Side-chain replacements in a nanobody designed against FapR

The target was the transcription factor FapR from Exiguobacterium sp., with this sequence: MRVPKKERQRLLQETIEHNPFIKDEELSKQFSVSIQTIRLDRMELKIPEVRERIKHVASEHLDEVKSLSMSEVIGDMIDLKLDDSAISVLDIEKEHVFSRNEIARGHVLFAQANSLAVALINDELALTTKADIRFSRQVHLGERVVAKARVMKLRGDGRTDVTVESYVGEECVFDGDFTIYRRGEEEQA

The starting nanobody, numbered sequentially along the chain and not by an antibody scheme, was: QWQLVESGGGLVQAGGSLRLSCTASGFLSDFGIVGWYRQTAGNEREWVAFITGLGPTAYADSVKGRFTISRDNAKNTVYLQMNSLKPEDTAVYYCAAERILNPDSGEVVDYWGQGTPVTVSS

The two are predicted to dock like this:
């Protein structure tokens, strides 16, 4: 059974419009074509990768990041309230895992959490000075990690205490307590 | 084993309507795309309509606006509502479903029904 390319591409575009977060692997299943065919179709249709589609949907719910560029955030920021809370999403792909067992490397989970904690700070100067972290479960290729950061305490001495908890589904896989140094507003002339 | 069984074919006058049904012996939700083909004497099978698991539909130009495809996963059934039938719609209509076995290679398995004849008299 073969769907004409023109009709497959029209159906593909319509499917993504109704389900913007759908991955190429699911599209491969839905259309019964290889993942490579899905990627070529998206290229011809100028449909970005799922990561970029997530960013577009989330753009109306974000404060403006001050402490780093958006390209320095590990994962995709979907909510940001400066000095309050933030959420990012990271899909675990081949570059994130050990090749032999497809388990996510610990520094990847740390990088997502730490970059989110830094991005949360309402100051151009934000530096992690301490982190106390725990890995609670292995994370595998294809899993989606949701990191949730919260400010626990704004100190008057230029430090902010941030807690990050990372989830796969409802299961906590990583948590950390971060101390972020920041320059107070009174230091700016 | 997967089987597809068509029904609802027959003889109808031009301008009339028929509803074809295709019932699967297993879970239709296991397939992404299900569709209808037709074959006239001396010709290759041609596609008529497709429906995806998520709802979007596609139609051949010759049937757009006259035919409607739908699926009911709870009943494991796909329907083809054929309205404003013309003599040129006379064919054997086949139901087909496709499932990908290997997303990297693109290896698929196809299932086809036995066909149901439709004759549209002038």
């Amino acid at each position: 059974m073969r769907v004409p390319k023109k009709e497959r591409q029209r159906l593909l575009q319509e499917t993504i419009e109704h389900n913007p977060f759908i991955k190429d692997e699911e599209l491969s299943k839905q259309f019964s074509v290889s993942i490579q065919t899905i990627r070529l179709d998206r290229m011809e249709l100028k449909i970005p990768e799922v990561r970029e589609r997530i960013k577009h949907v989330a753009s109306e719910h974000l404060d403006e990041v001050k402490s780093l560029s958006m390209s320095e955030v590990i994962g995709d920021m979907i909510d940001l309230k400066l000095d309050d809370s933030a959420i990012s999403v990271l899909d675990i792909e081949k570059e994130h895992v050990f090749s032999r067992n497809e388990i996510a490397r610990g520094h990847v989970l740390f990088a997502q959490a730490n970059s989110l904690a830094v991005a949360l700070i309402n100051d151009e100067l934000a530096l992690t000075t301490k982190a106390d972290i725990r890995f609670s479960r292995q994370v595998h290729l294809g899993e989606r990690v949701v990191a949730k950061a919260r400010v626990m305490k704004l100190r008057g001495d230029g430090r902010t205490d941030v807690t990050v908890e990372s989830y796969v589904g409802e299961e906590c896989v990583f948590d950390g307590d971060f101390t972020i140094y920041r320059r107070g507003e009174e230091e700016q002339a | 084993q997967w089987q597809l069984v068509e029904s609802g074919g027959g003889l109808v006058q031009a301008g009339g309507s028929l509803r074809l049904s295709c019932t699967a012996s297993g879970f239709l939700s296991d397939f992404g795309i299900v569709g209808w083909y037709r074959q006239t004497a001396g010709n290759e099978r041609e596609w008529v309509a497709f429906i995806t698991g998520l709802g979007p539909t596609a139609y051949a130009d010759s049937v757009k606006g006259r035919f409607t495809i739908s699926r009911d996963n709870a009943k494991n059934t796909v329907y083809l509502q054929m309205n404003s039938l013309k003599p040129e719609d006379t064919a054997v209509y086949y139901c087909a479903a496709e499932r990908i076995l290997n997303p990297d290679s693109g290896e698929v398995v196809d299932y086809w029904g036995q066909g149901t004849p439709v004759t549209v008299s002038s």

All structures and changes in binding described here were computed predictions, and none was measured.

The first variant combined p.Glu98Lys and p.Arg99Ala in CDR3, and it ranked better than the starting design. Lys98 kept the glutamate's contacts with target Met1 and Ser32, including a main-chain hydrogen bond to Ser32, and added a hydrogen bond to the Met1 backbone. Lysine can donate to a carbonyl oxygen, which a charged glutamate cannot. Binder position 99 only grazed target Ser32, before and after. Both replacements entered the running best.

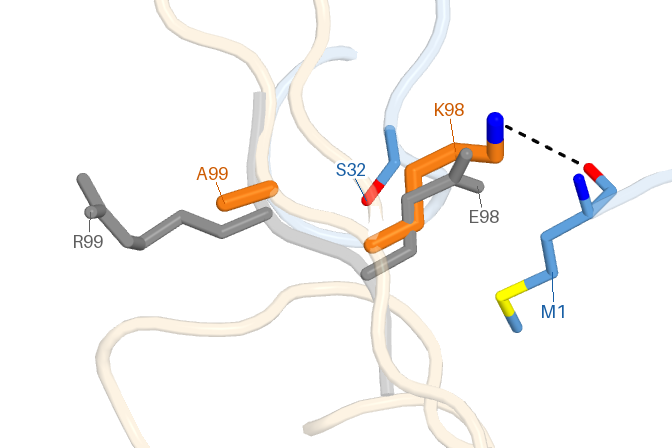
Binder p.Glu98Lys and p.Arg99Ala beside target Met1 and Ser32, with old side chains gray, new ones orange and target residues blue. Throughout, dashed lines are the polar contacts of just the one model drawn; the description keeps to bonds found in a majority of the models.

Pairing p.Ile33Leu in CDR1 with p.Gly53Leu in CDR2 was predicted to be damaging. Ile33 had rested against target Met1, Val3 and Phe31 and hydrogen-bonded through its backbone to Ser32, whereas Leu33 kept only Phe31. Leu53 added contact with target Gln30, but binder Phe50 and Pro56 both left target Leu11. Leucine's different branching may have fitted position 33 less well, although neither replacement was tested alone.

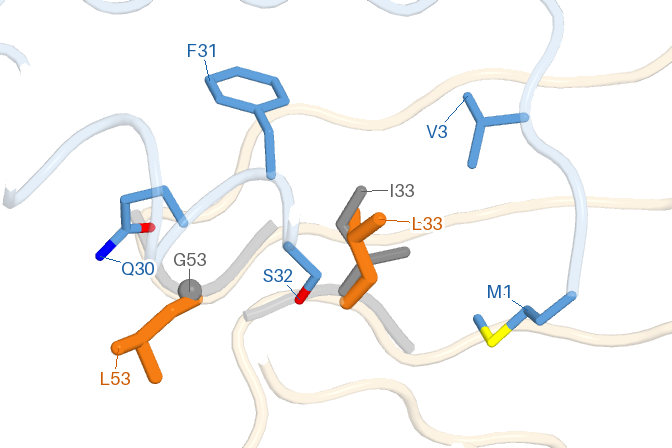
Binder p.Ile33Leu and p.Gly53Leu with target Met1, Val3, Gln30, Phe31 and Ser32.

With p.Gly53Asn and p.Lys98Gln, the design came out behind the running best. Both new residues reproduced the old contacts, Asn53 with target Gln30 and Gln98 with target Met1 and Ser32. The losses lay elsewhere: binder Phe50, Ala58 and Asp110 no longer lay against target Glu7, Leu11 and Met1, respectively. Either replacement could have been responsible.

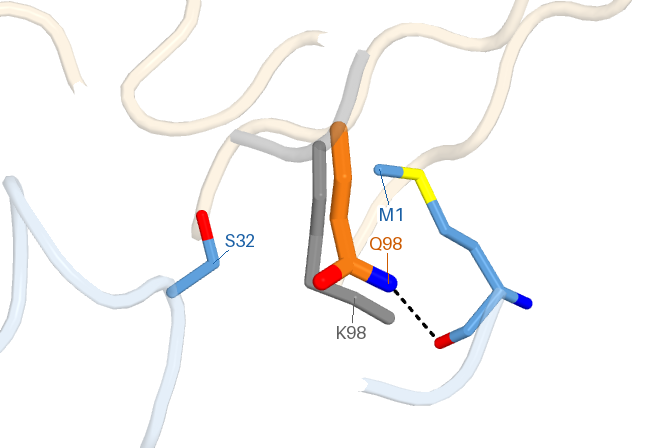
Binder p.Lys98Gln with target Met1 and Ser32.

The CDR3 replacements p.Val108Thr and p.Asp110Glu were together predicted to be advantageous. Thr108, like the valine, only brushed target Ser32. Glu110 lay against target Met1 and hydrogen-bonded to its backbone as the aspartate had, while binder Lys98 lost its own hydrogen bond there. The longer acid may have reached the target's N-terminus more comfortably, but no new contact accounted for the gain. This variant became the running best.

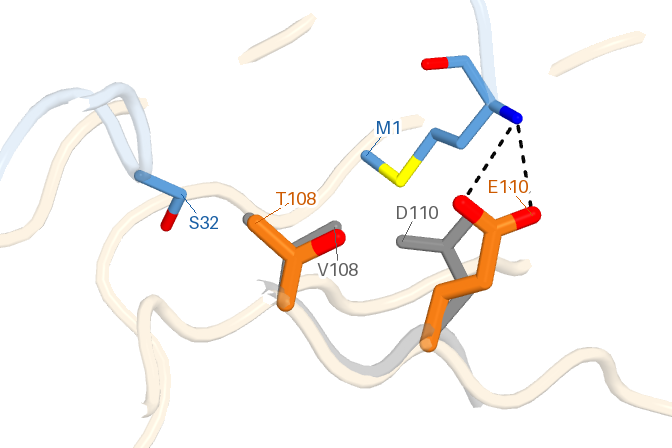
Binder p.Asp110Glu and p.Val108Thr with target Met1 and Ser32.

A variant carrying p.Ile33Tyr in CDR1 and p.Ala97Trp in CDR3 ranked far worse. Ile33 had been seated among target Met1, Val3 and Phe31, and Ala97 had lightly touched Met1. The altered binder could not be placed reliably, so its contacts were uninformative. Two large aromatic rings were plausibly more than this region could accommodate.

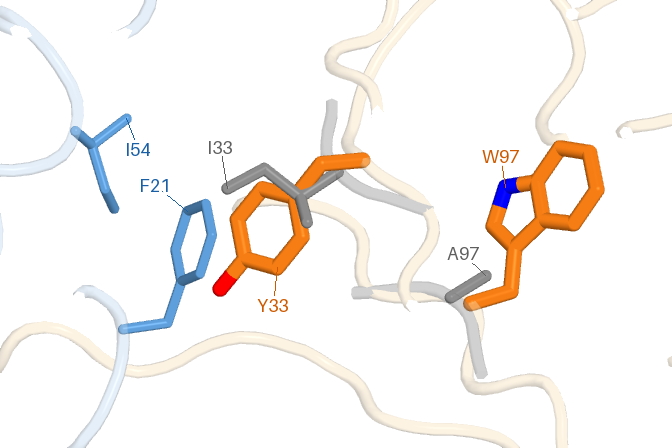
Binder p.Ile33Tyr and p.Ala97Trp with target Phe21 and Ile54, the old binder superimposed on the new pose.

Restoring two starting residues through p.Ala99Arg and p.Thr108Val left the ranking about the same. Both positions remained at the fringe of target Ser32, although binder Ile33 lost contact with target Met1 and Phe31. The result suggested that the earlier gains had come mainly from Lys98 and Glu110. The running best kept Ala99 and Thr108.

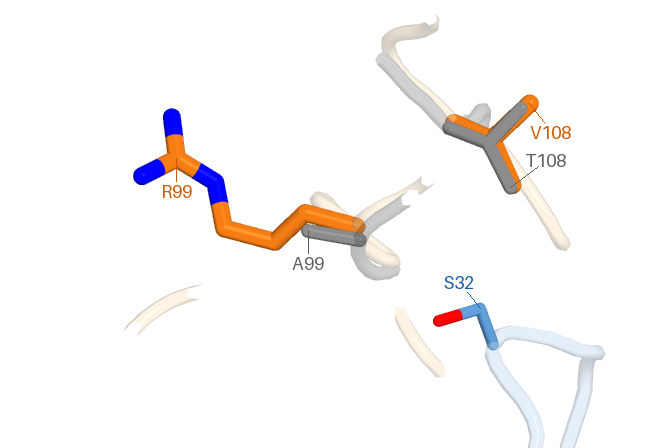
Binder p.Ala99Arg and p.Thr108Val with target Ser32.

In CDR2, p.Pro56Leu came out ahead in the prediction. Both proline and leucine leaned on Leu11, in a target helix. Meanwhile binder Ile33 traded contact with target Val3 for Ser32, and binder Ala58 left Leu11. A longer, flexible hydrophobic side chain may have covered the target leucine better, or removing proline may have relaxed the loop. Leu56 was carried forward.

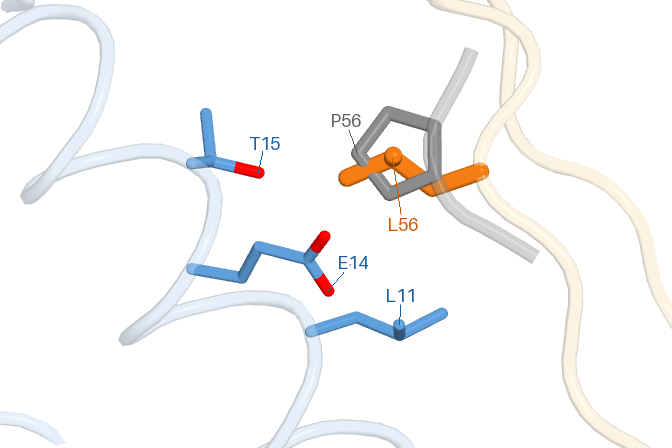
Binder p.Pro56Leu with target Leu11, Glu14 and Thr15.

Together, p.Ile33Gln in CDR1 and p.Thr52Trp in CDR2 were predicted to be severely damaging. Both original residues had touched target Phe31, and Ile33 had also met Met1 and Ser32. No trustworthy arrangement of the complex emerged. A polar amide on this hydrophobic patch, a bulky indole beside it, or both could have spoiled the fit.

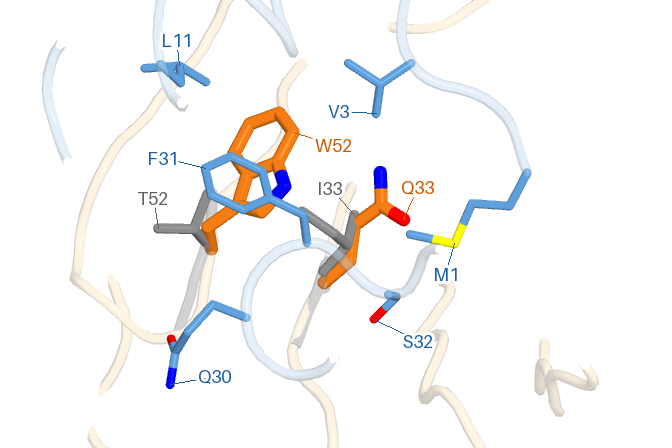
Binder p.Ile33Gln and p.Thr52Trp with target Met1, Val3, Leu11, Gln30, Phe31 and Ser32.

On its own, p.Ala99Arg was predicted to be tolerated, with no real change in rank. Arginine skimmed target Ser32 just as alanine had, and no other contact changed. That such different side chains were interchangeable implied that position 99 contributed little to the interface. The running best was unchanged.

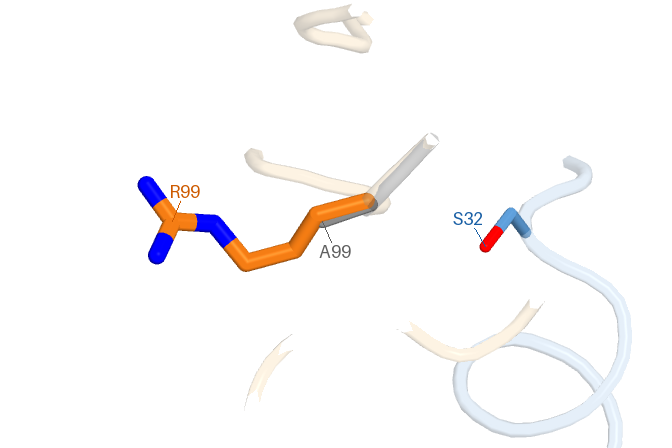
Binder p.Ala99Arg with target Ser32.

The CDR3 pair p.Ile100Asn and p.Pro103Asp came out far behind. Ile100 had lain across target Lys29, Ser32 and Val33. Asn100 still lay against Ser32, but otherwise exchanged that packing for hydrogen bonds to target Ser28 and Val33. Asp103 kept the main-chain hydrogen bond with target Ile35 and reached Lys29, while binder Ile33 lost target Met1 and Phe31. The new polar contacts apparently did not make up for the lost nonpolar ones, though the two replacements could not be separated.

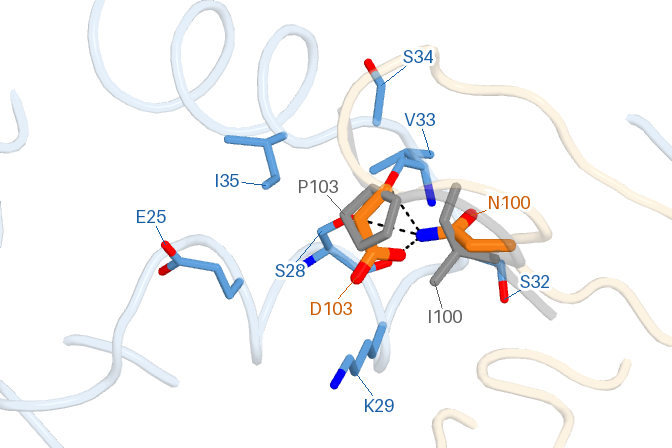
Binder p.Ile100Asn and p.Pro103Asp with target Glu25, Ser28, Lys29 and Ser32 to Ile35.

Shortening the side chain at position 100 with p.Ile100Val gave a design that ranked level with the running best. Val100 stayed against target Ser32 and Val33 but no longer reached Lys29. That contact therefore seemed dispensable as long as a branched hydrophobic residue covered the target loop. Ile100 was retained.

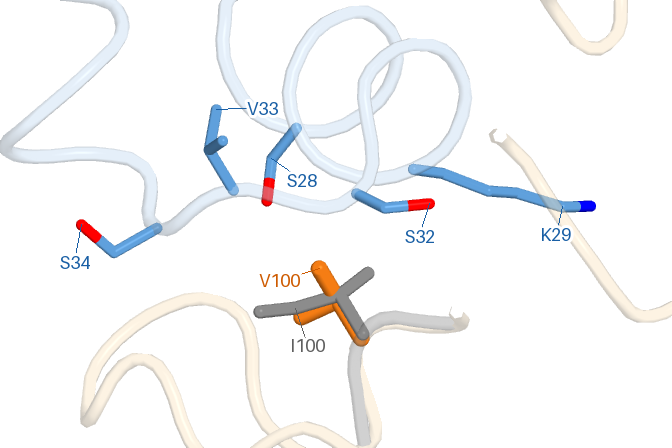
Binder p.Ile100Val with target Ser28, Lys29, Ser32, Val33 and Ser34.

The CDR2 replacement p.Ala58Val ranked worse. Ala58 had touched target Glu7, and valine reached Leu11 as well. However, binder Phe50 lost both of those target residues and met Met1, while binder Leu56 shifted from target Leu11 to Glu14. The extra bulk seemed to win its own contact by displacing neighbours that had been better placed on the helix.

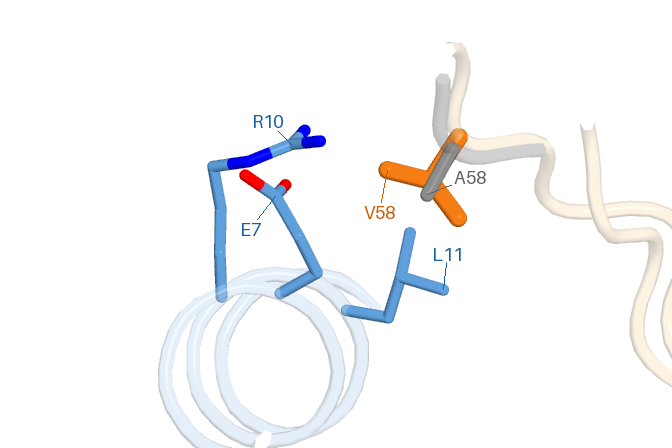
Binder p.Ala58Val with target Glu7, Arg10 and Leu11.

Combining p.Ile33Glu in CDR1 with p.Pro103Phe in CDR3 put the design far behind in the prediction. Ile33 had covered target Met1 and Phe31, and Pro103 had sat against target Ile35, but the new complex was too uncertain to interpret. Burying a carboxylate among nonpolar side chains is costly, which offered one explanation. Exchanging a rigid proline for a large ring could also have disturbed CDR3.

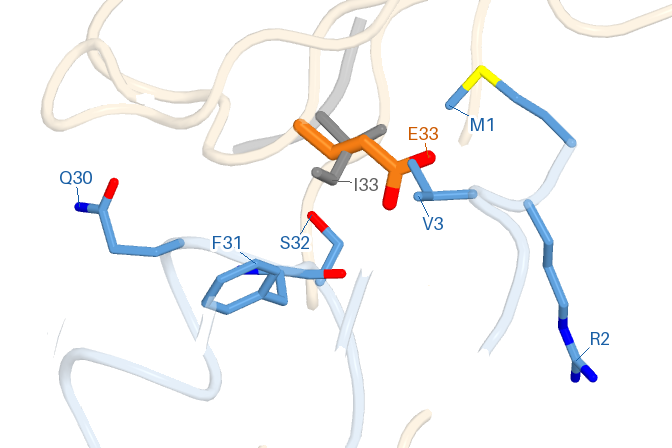
Binder p.Ile33Glu with target Met1 to Val3 and Gln30 to Ser32.

In CDR2, p.Thr52Gln made no appreciable difference to the ranking. Gln52 preserved the contact with target Phe31 and added a hydrogen bond to target Thr15, and binder Leu56 gained target Glu14 and Thr15. These additions brought no predicted benefit, perhaps because ordering and desolvating a flexible amide offset them. Thr52 stayed in the running best.

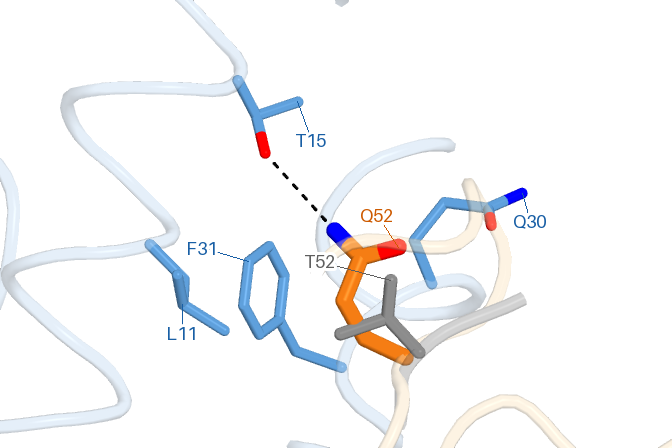
Binder p.Thr52Gln with target Leu11, Thr15, Gln30 and Phe31.

A variant with p.Leu56His in CDR2 and p.Lys98Tyr in CDR3 was predicted to be highly damaging. It removed the leucine on target Leu11 together with the lysine on target Met1 and Ser32, and the binder found no dependable position. With two parts of the interface altered at once, this variant alone could not show which mattered.

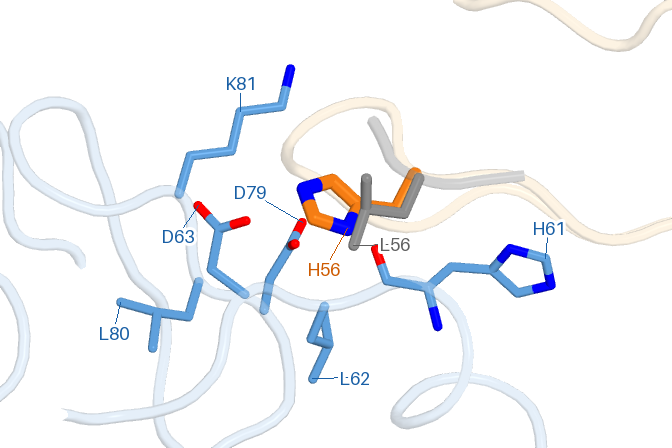
Binder p.Leu56His with target His61 to Asp63 and Asp79 to Lys81, the old binder superimposed on the new pose.

The replacement p.Thr57Val in CDR2 came out about even. Thr57 had made only glancing contact with target Arg10 and Leu11. Val57 hydrogen-bonded to Arg10 through its main chain, an interaction that requires no particular side chain. The threonine hydroxyl thus appeared unimportant, and the running best stood.

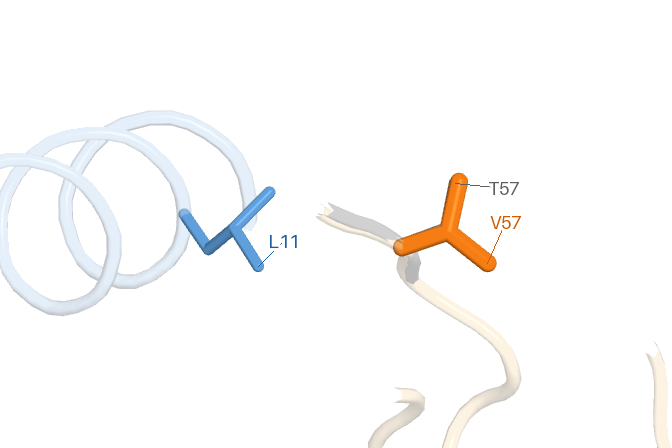
Binder p.Thr57Val with target Leu11.

With p.Gly32Lys in CDR1, the design ranked worse. Gly32 had sat at the edge of target Lys29, Gln30 and Ser32, and the lysine pressed against the first two. Main-chain hydrogen bonds from binder Ile33 to target Ser32 and from binder Gly53 to target Gln30 disappeared. The added side chain may have wedged the loops away, and its positive charge near target Lys29 may also have been unfavorable.

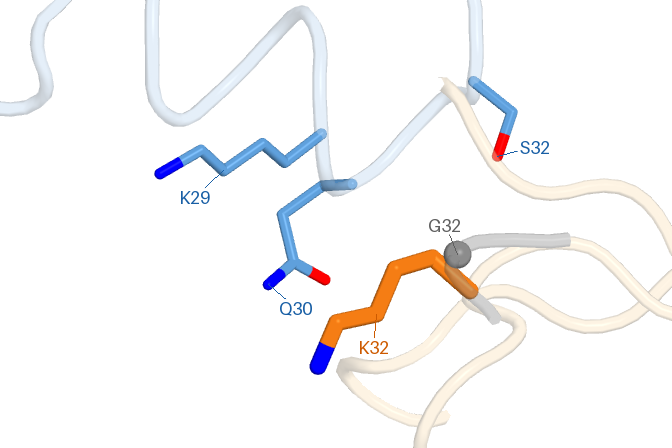
Binder p.Gly32Lys with target Lys29, Gln30 and Ser32.

Tested alone, p.Lys98Tyr ranked far worse. Tyr98 still touched target Met1 and kept the main-chain hydrogen bond to Ser32. But binder Ile33 and Tyr37 lost Met1, Tyr37 lost its hydrogen bond to the backbone of target Arg2, and binder Arg45 came close to that like-charged arginine. The ring probably crowded the target's N-terminus out of its seat. This replacement could have been enough to explain the earlier result with p.Leu56His.

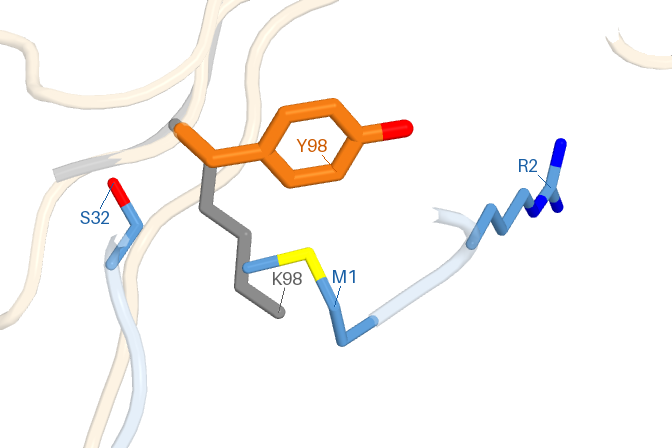
Binder p.Lys98Tyr with target Met1, Arg2 and Ser32.

The combination of p.Ala99Arg and p.Ile100Val in CDR3 was predicted to be tolerated, ranking alongside the running best. As in the single variants, Arg99 hardly met target Ser32, and Val100 held target Ser32 and Val33 while giving up Lys29. Neither replacement was adopted.

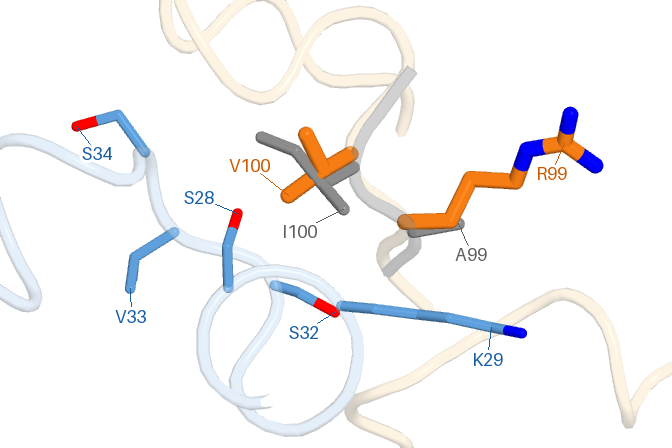
Binder p.Ile100Val and p.Ala99Arg with target Ser28, Lys29 and Ser32 to Ser34.

The best design overall carried p.Pro56Leu, p.Glu98Lys, p.Arg99Ala, p.Val108Thr and p.Asp110Glu. It ranked far better than the start, and its interface was predicted with moderate confidence. Its sequence was: QWQLVESGGGLVQAGGSLRLSCTASGFLSDFGIVGWYRQTAGNEREWVAFITGLGLTAYADSVKGRFTISRDNAKNTVYLQMNSLKPEDTAVYYCAAKAILNPDSGETVEYWGQGTPVTVSS

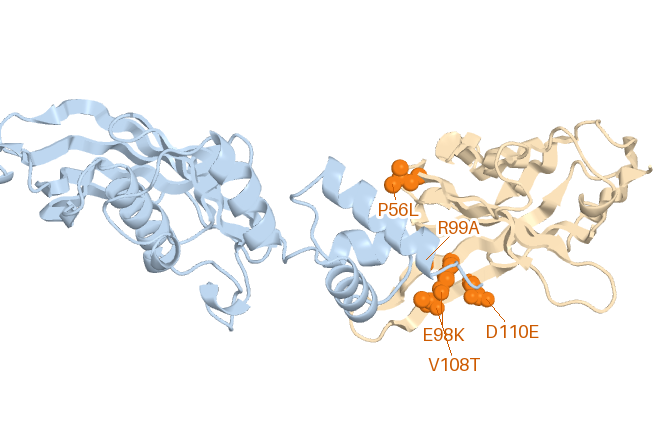
The whole final complex, with the target pale blue, the binder pale orange and side chains that differ from the start as orange spheres.

The predictions favored a binder that enclosed target Met1, here with Ile33, Tyr37, Ala96, Lys98, Glu110 and Trp112. Slender side chains able to hydrogen-bond suited this site, with lysine at 98 and glutamate at 110 the likely sources of gain. Isoleucine at 33 bridged target Met1 and Phe31, and every variant that replaced it fell behind, although each carried a second replacement. Along the target helix bearing Glu7 and Leu11, the predictions preferred leucine at binder position 56 and a small alanine at 58, which seemed to leave room for Phe50. Against the target loop from Ser32 to Ile35, they favored isoleucine or valine at binder position 100, with Pro103 making a main-chain hydrogen bond. Binder positions 52, 57, 99 and 108 accepted glutamine, valine, arginine and valine, respectively.

The changes to avoid, on these predictions, were tyrosine at binder position 98, lysine in place of Gly32 and valine in place of Ala58. Paired variants also cast doubt on polar residues at 33 and 100, tryptophan at 52 or 97, and replacing Gly53 or Pro103. Extra contacts and hydrogen bonds did not by themselves improve a design, particularly when they came at the cost of hydrophobic packing on target Met1, Leu11 or Phe31.